# Mutating a minibinder against a Pseudonocardia PE domain-containing protein

The target is a PE domain-containing protein from an unclassified Pseudonocardia.

Target sequence: MTQAHEPRGTESDSLMVQVDRDNVLGICSELRYQVEQMYTALETADRNAVQPPCGDDPVSIDAARAFDAKIEQIRDVHWAHLAEIERAIGRLREAAAEYGFTNDDIEASFKAELPGMQQRHADVRAARAAAL

Starting binder: MFLELIQEYSDEAKDLAKEIKKIIKRLRKGAKKGFIKREDIEKLISLLRKLRKILMSWAEALARYARRRARRRRR

Predicted structure:
Amino acid sequence: MTQAHEPRGTESDSLMVQVDRDNVLGICSELRYQVEQMYTALETADRNAVQPPCGDDPVSIDAARAFDAKIEQIRDVHWAHLAEIERAIGRLREAAAEYGFTNDDIEASFKAELPGMQQRHADVRAARAAAL
Amino acid sequence: MFLELIQEYSDEAKDLAKEIKKIIKRLRKGAKKGFIKREDIEKLISLLRKLRKILMSWAEALARYARRRARRRRR
Repeated sequence: MTQAHEPRGTESDSLMVQVDRDNVLGICSELRYQVEQMYTALETADRNAVQPPCGDDPVSIDAARAFDAKIEQIRDVHWAHLAEIERAIGRLREAAAEYGFTNDDIEASFKAELPGMQQRHADVRAARAAAL
Repeated sequence: MFLELIQEYSDEAKDLAKEIKKIIKRLRKGAKKGFIKREDIEKLISLLRKLRKILMSWAEALARYARRRARRRRR
């Protein structure tokens, strides 16, 4: 009785999810949202990066220049990371589109998800404001 | 002390960015075959949130330091 051994080797194992357009578009939208928030953080750092006046002596001026150069180097590295990540996300989107989606299918799915995306943005803003 | 903190954030961001790109590359390969591992999607989102937090912390630390430096020198 009872011995329900599924002989079908699901090569899928439980860890694989078949690609569909709603899954891919939702994933890409969330990824782009996170990247946009990171751009905002870097842009804020750029805007708030004040080079404080140093003393007039040559040693203080050289120390300030070395510090500023280090900060600029780190900032550029952060921007490079985001650019590479955004490019990689774009390639993922292109690969998914090549698999089985057309531009019309992608656009129709995006229009269907727009109200949910607007609600998610409102929810994120509310949670951010409450996290004072 | 401050430069050490800033460098630590930068090192963490570098490691996270490397992991993020690796997972996206895996997801891209799977997507071309019509399959995406759910575990990789969840990990990717988690790593992106961590990287955002590191970048925000880095930016806040820099702004705080710059304000303290400017205040001391203007006196």

All structures here are computed, and each outcome is a predicted shift in binding rather than a measurement.

## 1. What does L62W/Y65I do to the starting binder?

In the binder's second helix, L62 rests on target I71 and Y65 on target F67. This candidate underperforms in silico against the reference, the best design so far, which here is the starting binder. W62 adds target A45 and A49, and I65 still meets F67. The tryptophan may be too bulky, or the tyrosine may be missed.

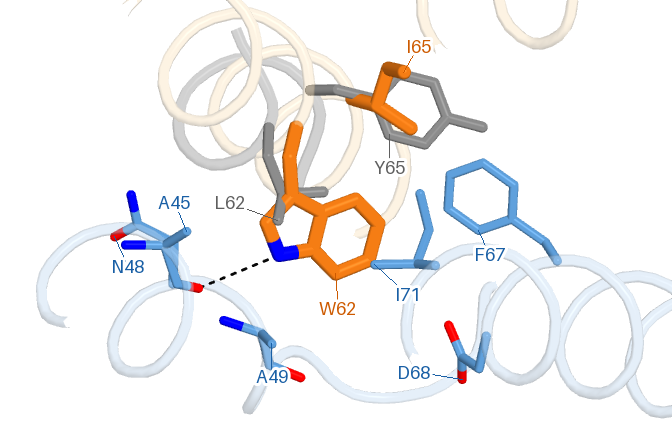
L62W/Y65I near target A45, A49, F67 and I71, with old side chains gray, new ones orange and target residues blue. Only one of the repeated predictions is pictured each time, with dashes for its possible hydrogen bonds; only those that persist from model to model count as bonds in the text.

## 2. How does I36L/K37S/L55E compare?

In the binder's short strand, I36 pairs backbones with target V17 and touches V19, while K37 grazes target L15 and M16. Binder L55, in the second helix, lies against target M38 and H78. Predicted binding is improved, and the candidate becomes the reference. The strand mutations keep their contacts, while E55 keeps its packing and adds a hydrogen bond to H78. A carboxylate is a natural partner for histidine, so this bond is a plausible but unisolated cause.

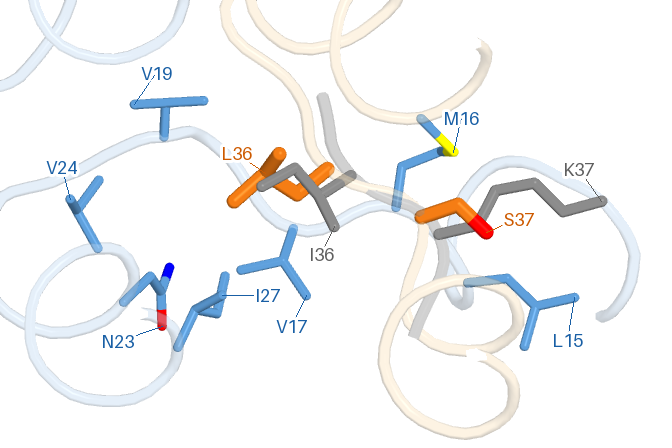
I36L/K37S beside target L15, M16, V17 and V19.

## 3. What follows from G34R/F35L?

Binder G34, in the loop before the strand, forms a backbone hydrogen bond with target V19, and binder F35 covers target M16 and Q18. Predicted binding is essentially unchanged, so the reference stays. R34 loses the bond and L35 keeps only Q18, suggesting that this edge of the interface is forgiving.

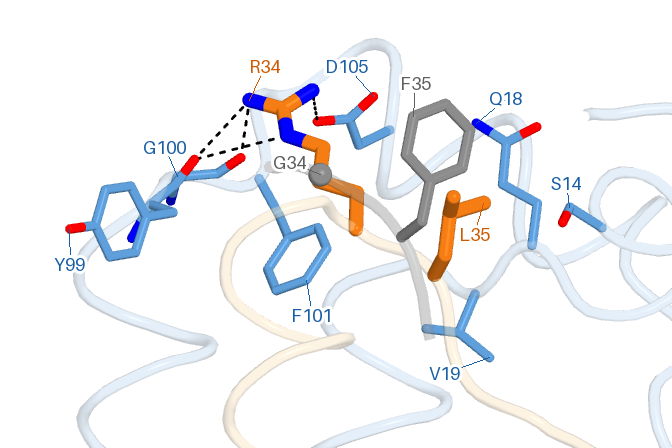
G34R/F35L near target Q18, V19 and Y99.

## 4. How does the second helix take I45L/A59K?

Binder I45 touches target E30, and binder A59 sits against target A41. The calculation disfavors the pair, and it is dropped. L45 adds target L31, while K59 extends to target T44 and A45. The contacts do not explain the decline, though a long, charged lysine may be awkward where alanine fits.

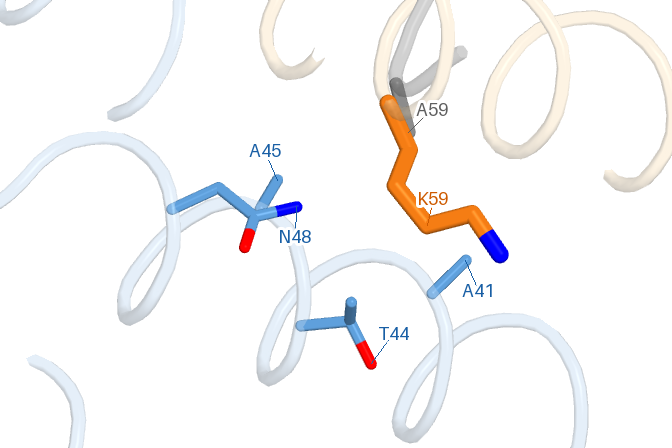
A59K beside target A41, T44 and A45.

## 5. What happens with A13E/E55L?

A13, in the binder's first helix, only brushes target H78 and H81. Binder E55 contacts target M38 and hydrogen-bonds to H78. Predicted binding is weaker, and the reference holds. L55 gives up the bond, while E13 bonds to both histidines. Those new bonds may not repay the cost of burying a charge at 13, or the loss at 55 may dominate.

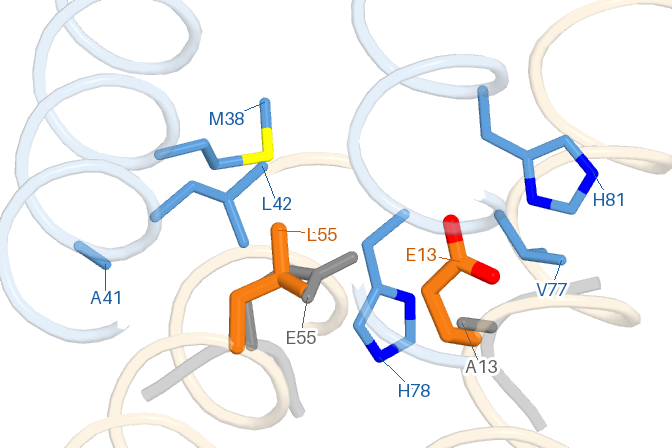
A13E/E55L around target M38, H78 and H81.

## 6. What is the effect of F35L/L48F?

Binder F35 lies on target M16 and Q18, and L48, in the binder's second helix, meets target Q34. The calculation finds little difference, so neither mutation is kept. L35 retains only M16, while F48 reaches target L31, V35, M38, I85 and I89. That hydrophobic gain may be offset elsewhere, since binder R49 loses its salt bridge to target E30 and binder R52 its hydrogen bond to Q34.

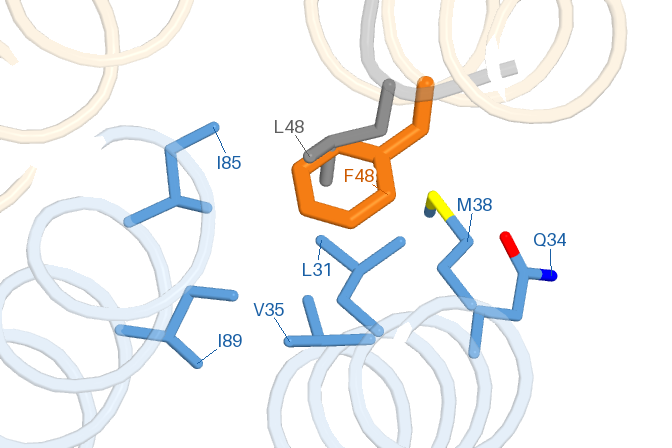
L48F among target L31, V35, M38, I85 and I89.

## 7. How does L51I/L62K fare?

In the second helix, binder L51 leans on target M38, and binder L62 on target A45, A49 and I71. Predicted binding is sharply reduced, and the candidate is discarded. It has no reliable modelled placement, so its contacts cannot be read. A lysine charge in a nonpolar patch is the likelier culprit, although I51 may contribute.

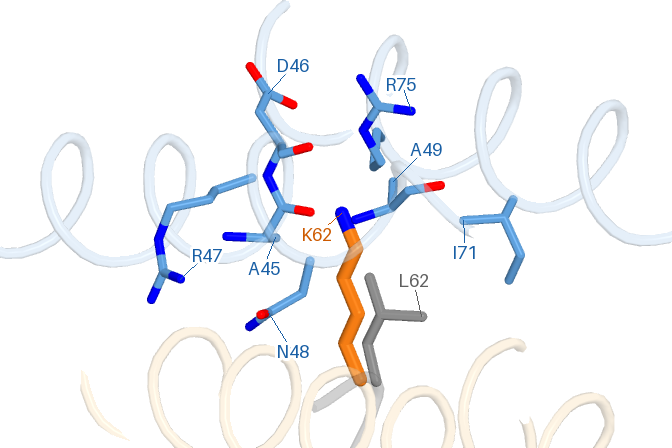
L62K laid onto the reference pose, near target A45, A49 and I71.

## 8. What comes of L36A/A66V/R69F?

Binder L36 pairs with target V17 and touches V19. Late in the second helix, binder A66 skims target N48 and Q51. Binder R69 contacts target Q51 and C54, bonds to the P52 backbone and forms a salt bridge with D68. These mutations are predicted to destabilize the complex and are left behind. A36 keeps the pairing but loses V19, V66 gains nothing, and F69 only grazes the target loop. Lost packing at 36 and lost polar bonds at 69 could both matter.

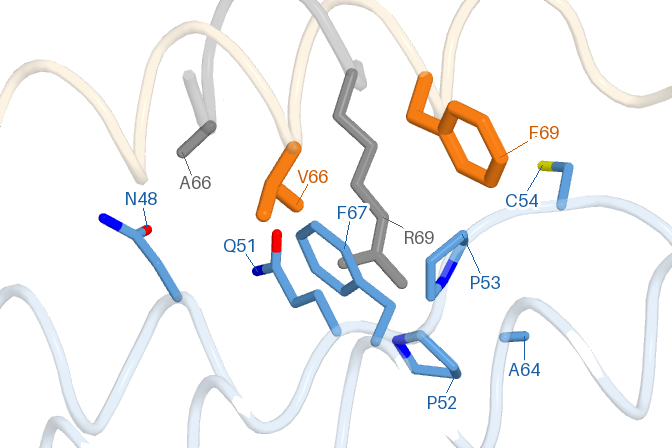
A66V/R69F near target N48, Q51, P52, P53 and C54.

## 9. What does L3W/A63Y change?

Binder L3, early in the first helix, touches target F67, while binder A63, in the second, hardly reaches target N48. Predicted binding stays about level, and the reference is retained. W3 spreads onto target K70 and I71, but Y63 remains marginal and binder R52 loses its bond to target Q34. Extra bulk at these edges seems to bring no net benefit.

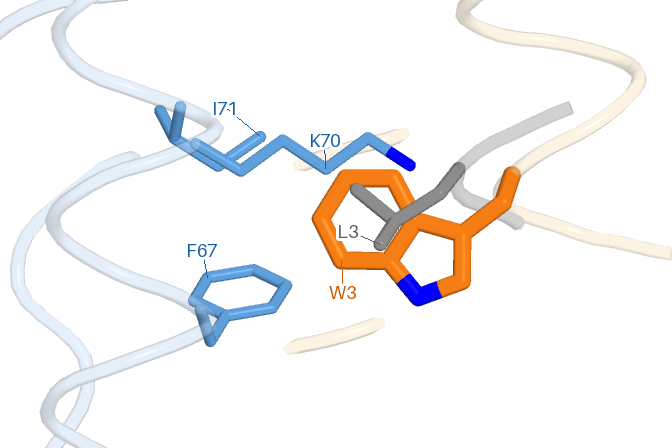
L3W against target F67, K70 and I71.

## 10. How does the first helix take L3M/L27W?

Binder L3 rests on target F67, and binder L27 on target L92. The candidate is disfavored by the calculation and set aside. M3 adds target K70, whereas W27 finds nothing beyond L92. Nearby, binder K32 loses target A95 and binder F35 loses target Q18, so the large ring may be disturbing its neighbors.

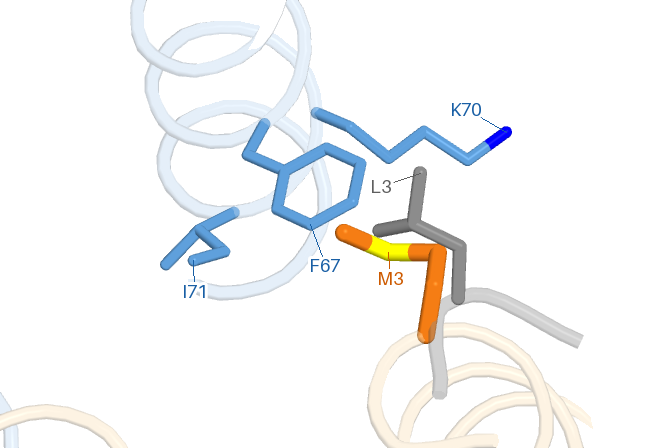
L3M beside target F67, K70 and I71.

## 11. What results from A31I/W58F?

Binder A31, late in the first helix, touches target A95 and A96. Binder W58, in the second, sits among target L42, A45, R75 and H78 and hydrogen-bonds to H78. The pair outperforms the reference in silico and replaces it. I31 contacts target L92, A95 and Y99, while F58 gives up the bond but adds target I74. Better hydrophobic fit at either site could be responsible.

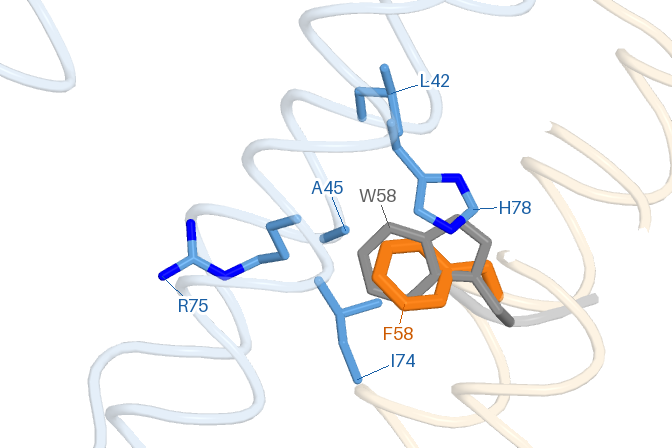
W58F among target L42, A45, I74, R75 and H78.

## 12. Where does L44Y/R52G lead?

In the second helix, binder L44 touches target L31. Binder R52 bonds to target Q34 and lies along Q37 and M38. Predicted binding is reduced, so the reference stands. Y44 keeps L31 and bonds to the backbone of target I27, but G52 retains almost no contact. Glycine removes the side chain and tends to weaken helices, which may outweigh anything the tyrosine offers.

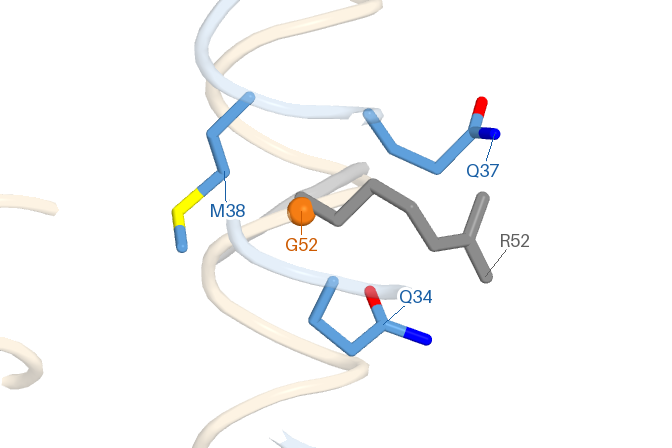
R52G opposite target Q34, Q37 and M38.

## 13. How does A13N/I20Y perform?

In the first helix, binder A13 lies at the fringe of target H78 and H81, and binder I20 meets target I85. Predicted binding is much weaker, and both mutations are dropped. N13 bonds to H81 and Y20 to the I85 backbone, yet binder S10, K21 and L51 lose packing on target H78, E84 and M38, respectively. Larger, more polar side chains may be wedging the helices apart.

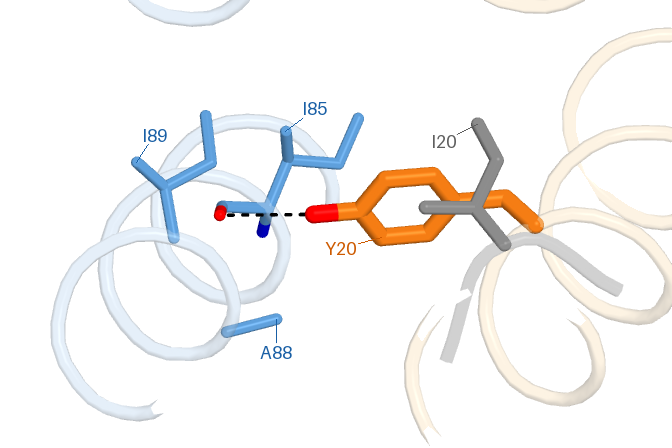
I20Y near target I85, A88 and I89.

## 14. What difference does Q7H/K21P/E55N make?

In the first helix, binder Q7 grazes target K70 and I74, and binder K21 forms a salt bridge with target E84. Binder E55 touches target M38 and L42 and bonds to H78. The candidate roughly ties the reference in silico and is not adopted. H7 rests on K70, P21 loses the salt bridge, and N55 loses M38 but keeps the H78 bond. Position 55 may therefore need a hydrogen-bonding group more than a charge. The contacts do not explain why proline, usually a helix breaker, is tolerated.

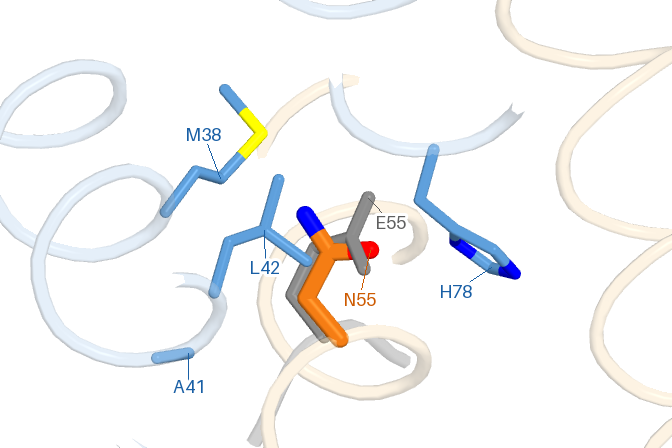
E55N near target M38, L42 and H78.

## 15. How does the strand region respond to L36E/R38M?

Binder L36 pairs with target V17 and touches V19 and I27. Binder R38, opening the second helix, makes a backbone bond to target L15 and touches V17. Predicted binding hardly moves, and the reference stays. E36 keeps the pairing and V19 and bonds to target N23, while M38 on the binder keeps V17 but loses the L15 bond. The polar gain and loss may cancel.

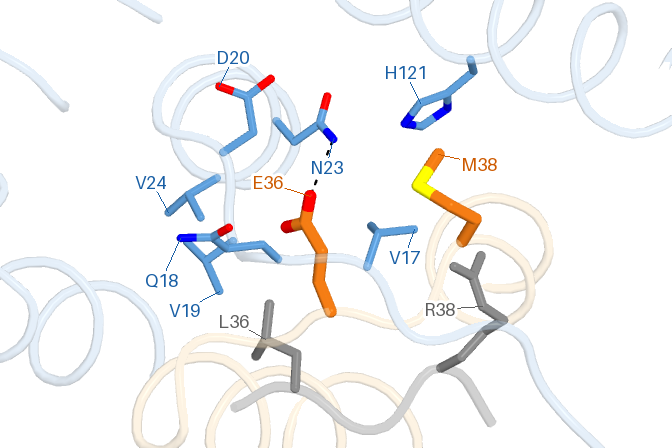
L36E/R38M near target V17, V19 and N23.

## 16. What does L48I/L62F bring?

Binder L48 contacts target L31 and Q34, and binder L62 contacts target A45, I71 and R75. The mutations are predicted to stabilize the complex, making this candidate the reference. Both keep their partners, with I48 adding target M38 and F62 adding target A49. Phenylalanine may fill this patch without the bulk of tryptophan or the charge of lysine, though neither mutation is tested alone.

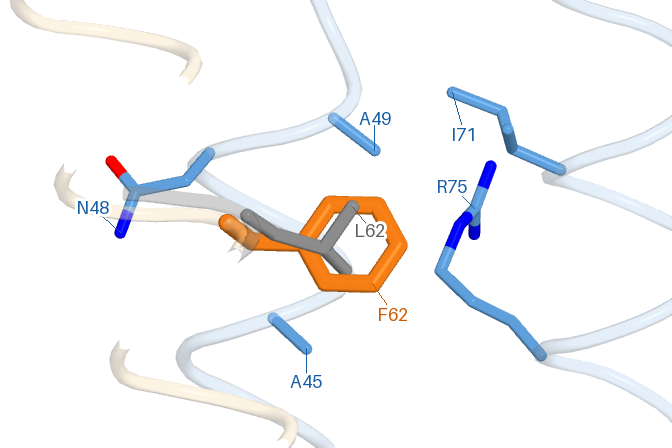
L62F among target A45, A49, I71 and R75.

## 17. What happens with R52L/F58S?

Binder R52 bonds to target Q34 and touches Q37 and M38. Binder F58 nestles among target L42, A45, I74, R75 and H78. This candidate underperforms in silico and is not kept. L52 preserves the packing without the bond, and S58 merely brushes H78. Emptying the site that held the aromatic ring is probably the larger cost.

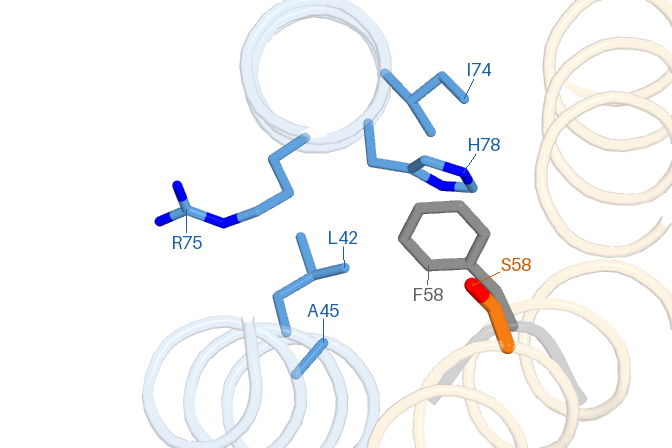
F58S facing target L42, A45, I74, R75 and H78.

## 18. How does Q7E/S10T/I31V compare?

Along the first helix, binder Q7 skims target K70 and I74, S10 touches target H78, and I31 meets target L92, A95 and Y99. Predicted binding is about the same, leaving the reference in place. E7 forms a salt bridge with K70, T10 bonds to H78 and touches target V77, and V31 trades L92 for target V24. The new polar bonds may only replace ones made with water.

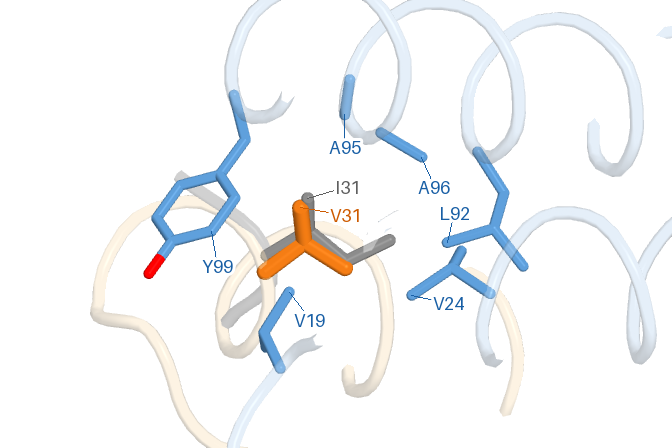
I31V near target V24, L92, A95 and Y99.

## 19. What is the effect of I31V/R52T?

Binder I31 contacts target L92, A95 and Y99, while binder R52 bonds to target Q34 and lies on Q37 and M38. The calculation shows no clear preference, so the reference remains. V31 touches target V24 and A95, and T52 keeps only the Q34 bond. Since the candidates with glycine or leucine at 52 lose ground, a polar group may be useful here. However, candidates 6 and 9 lose that bond without a net penalty.

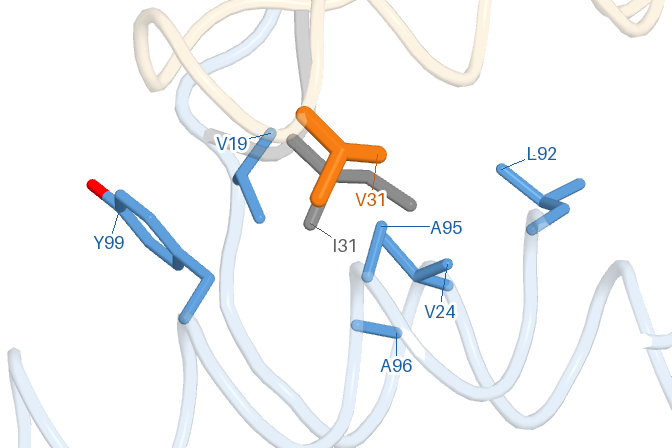
I31V beside target V24, L92, A95 and Y99.

## What this target wants from a binder

The best design is candidate 16, which carries A31I/I36L/K37S/L48I/L55E/W58F/L62F. Its modelled interface is confident, and its predicted binding is far stronger than that of the starting binder.

Final binder: MFLELIQEYSDEAKDLAKEIKKIIKRLRKGIKKGFLSREDIEKLISLIRKLRKIEMSFAEAFARYARRRARRRRR

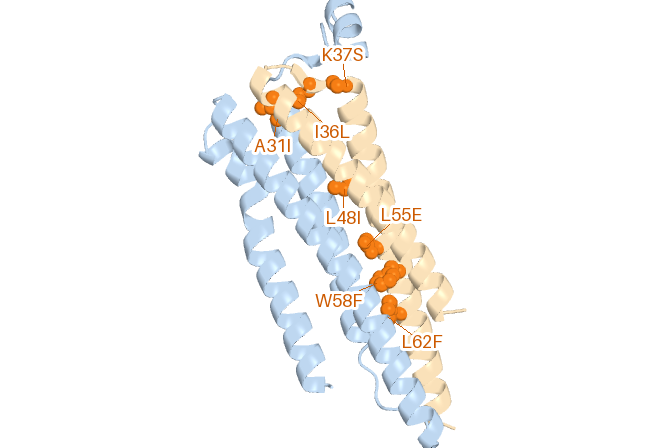
The final complex, with the target pale blue, the binder pale orange and side chains that differ from the start as orange spheres.

Because mutations are tested in groups, the preferences at single positions are inferences. The predictions favor a hydrophobic core on the binder's second helix, with phenylalanines at 58 and 62 covering target L42, A45, A49, I71 and I74. Aliphatic residues at 44, 48 and 51 meet target L31 and M38. On the first helix, they favor keeping A13 small, I20 and L27 aliphatic, and isoleucine or valine at 31 near target A95.

Among polar contacts, the predictions favor glutamate or asparagine at binder position 55 for target H78, arginine or threonine at 52 for target Q34, and retaining arginine at 69 beside the target loop. The binder's strand pairs with target V17, and leucine or glutamate at 36 maintains contact with target V19.

The disfavored candidates suggest avoiding lysine at 59 or 62, oversized rings at 20, 27 or 62, polar replacements at 13, and very small side chains at 36, 52 or 58. Added contacts alone do not ensure stronger predicted binding, and the favored candidates are those that refine the fit while keeping the surrounding interface largely intact.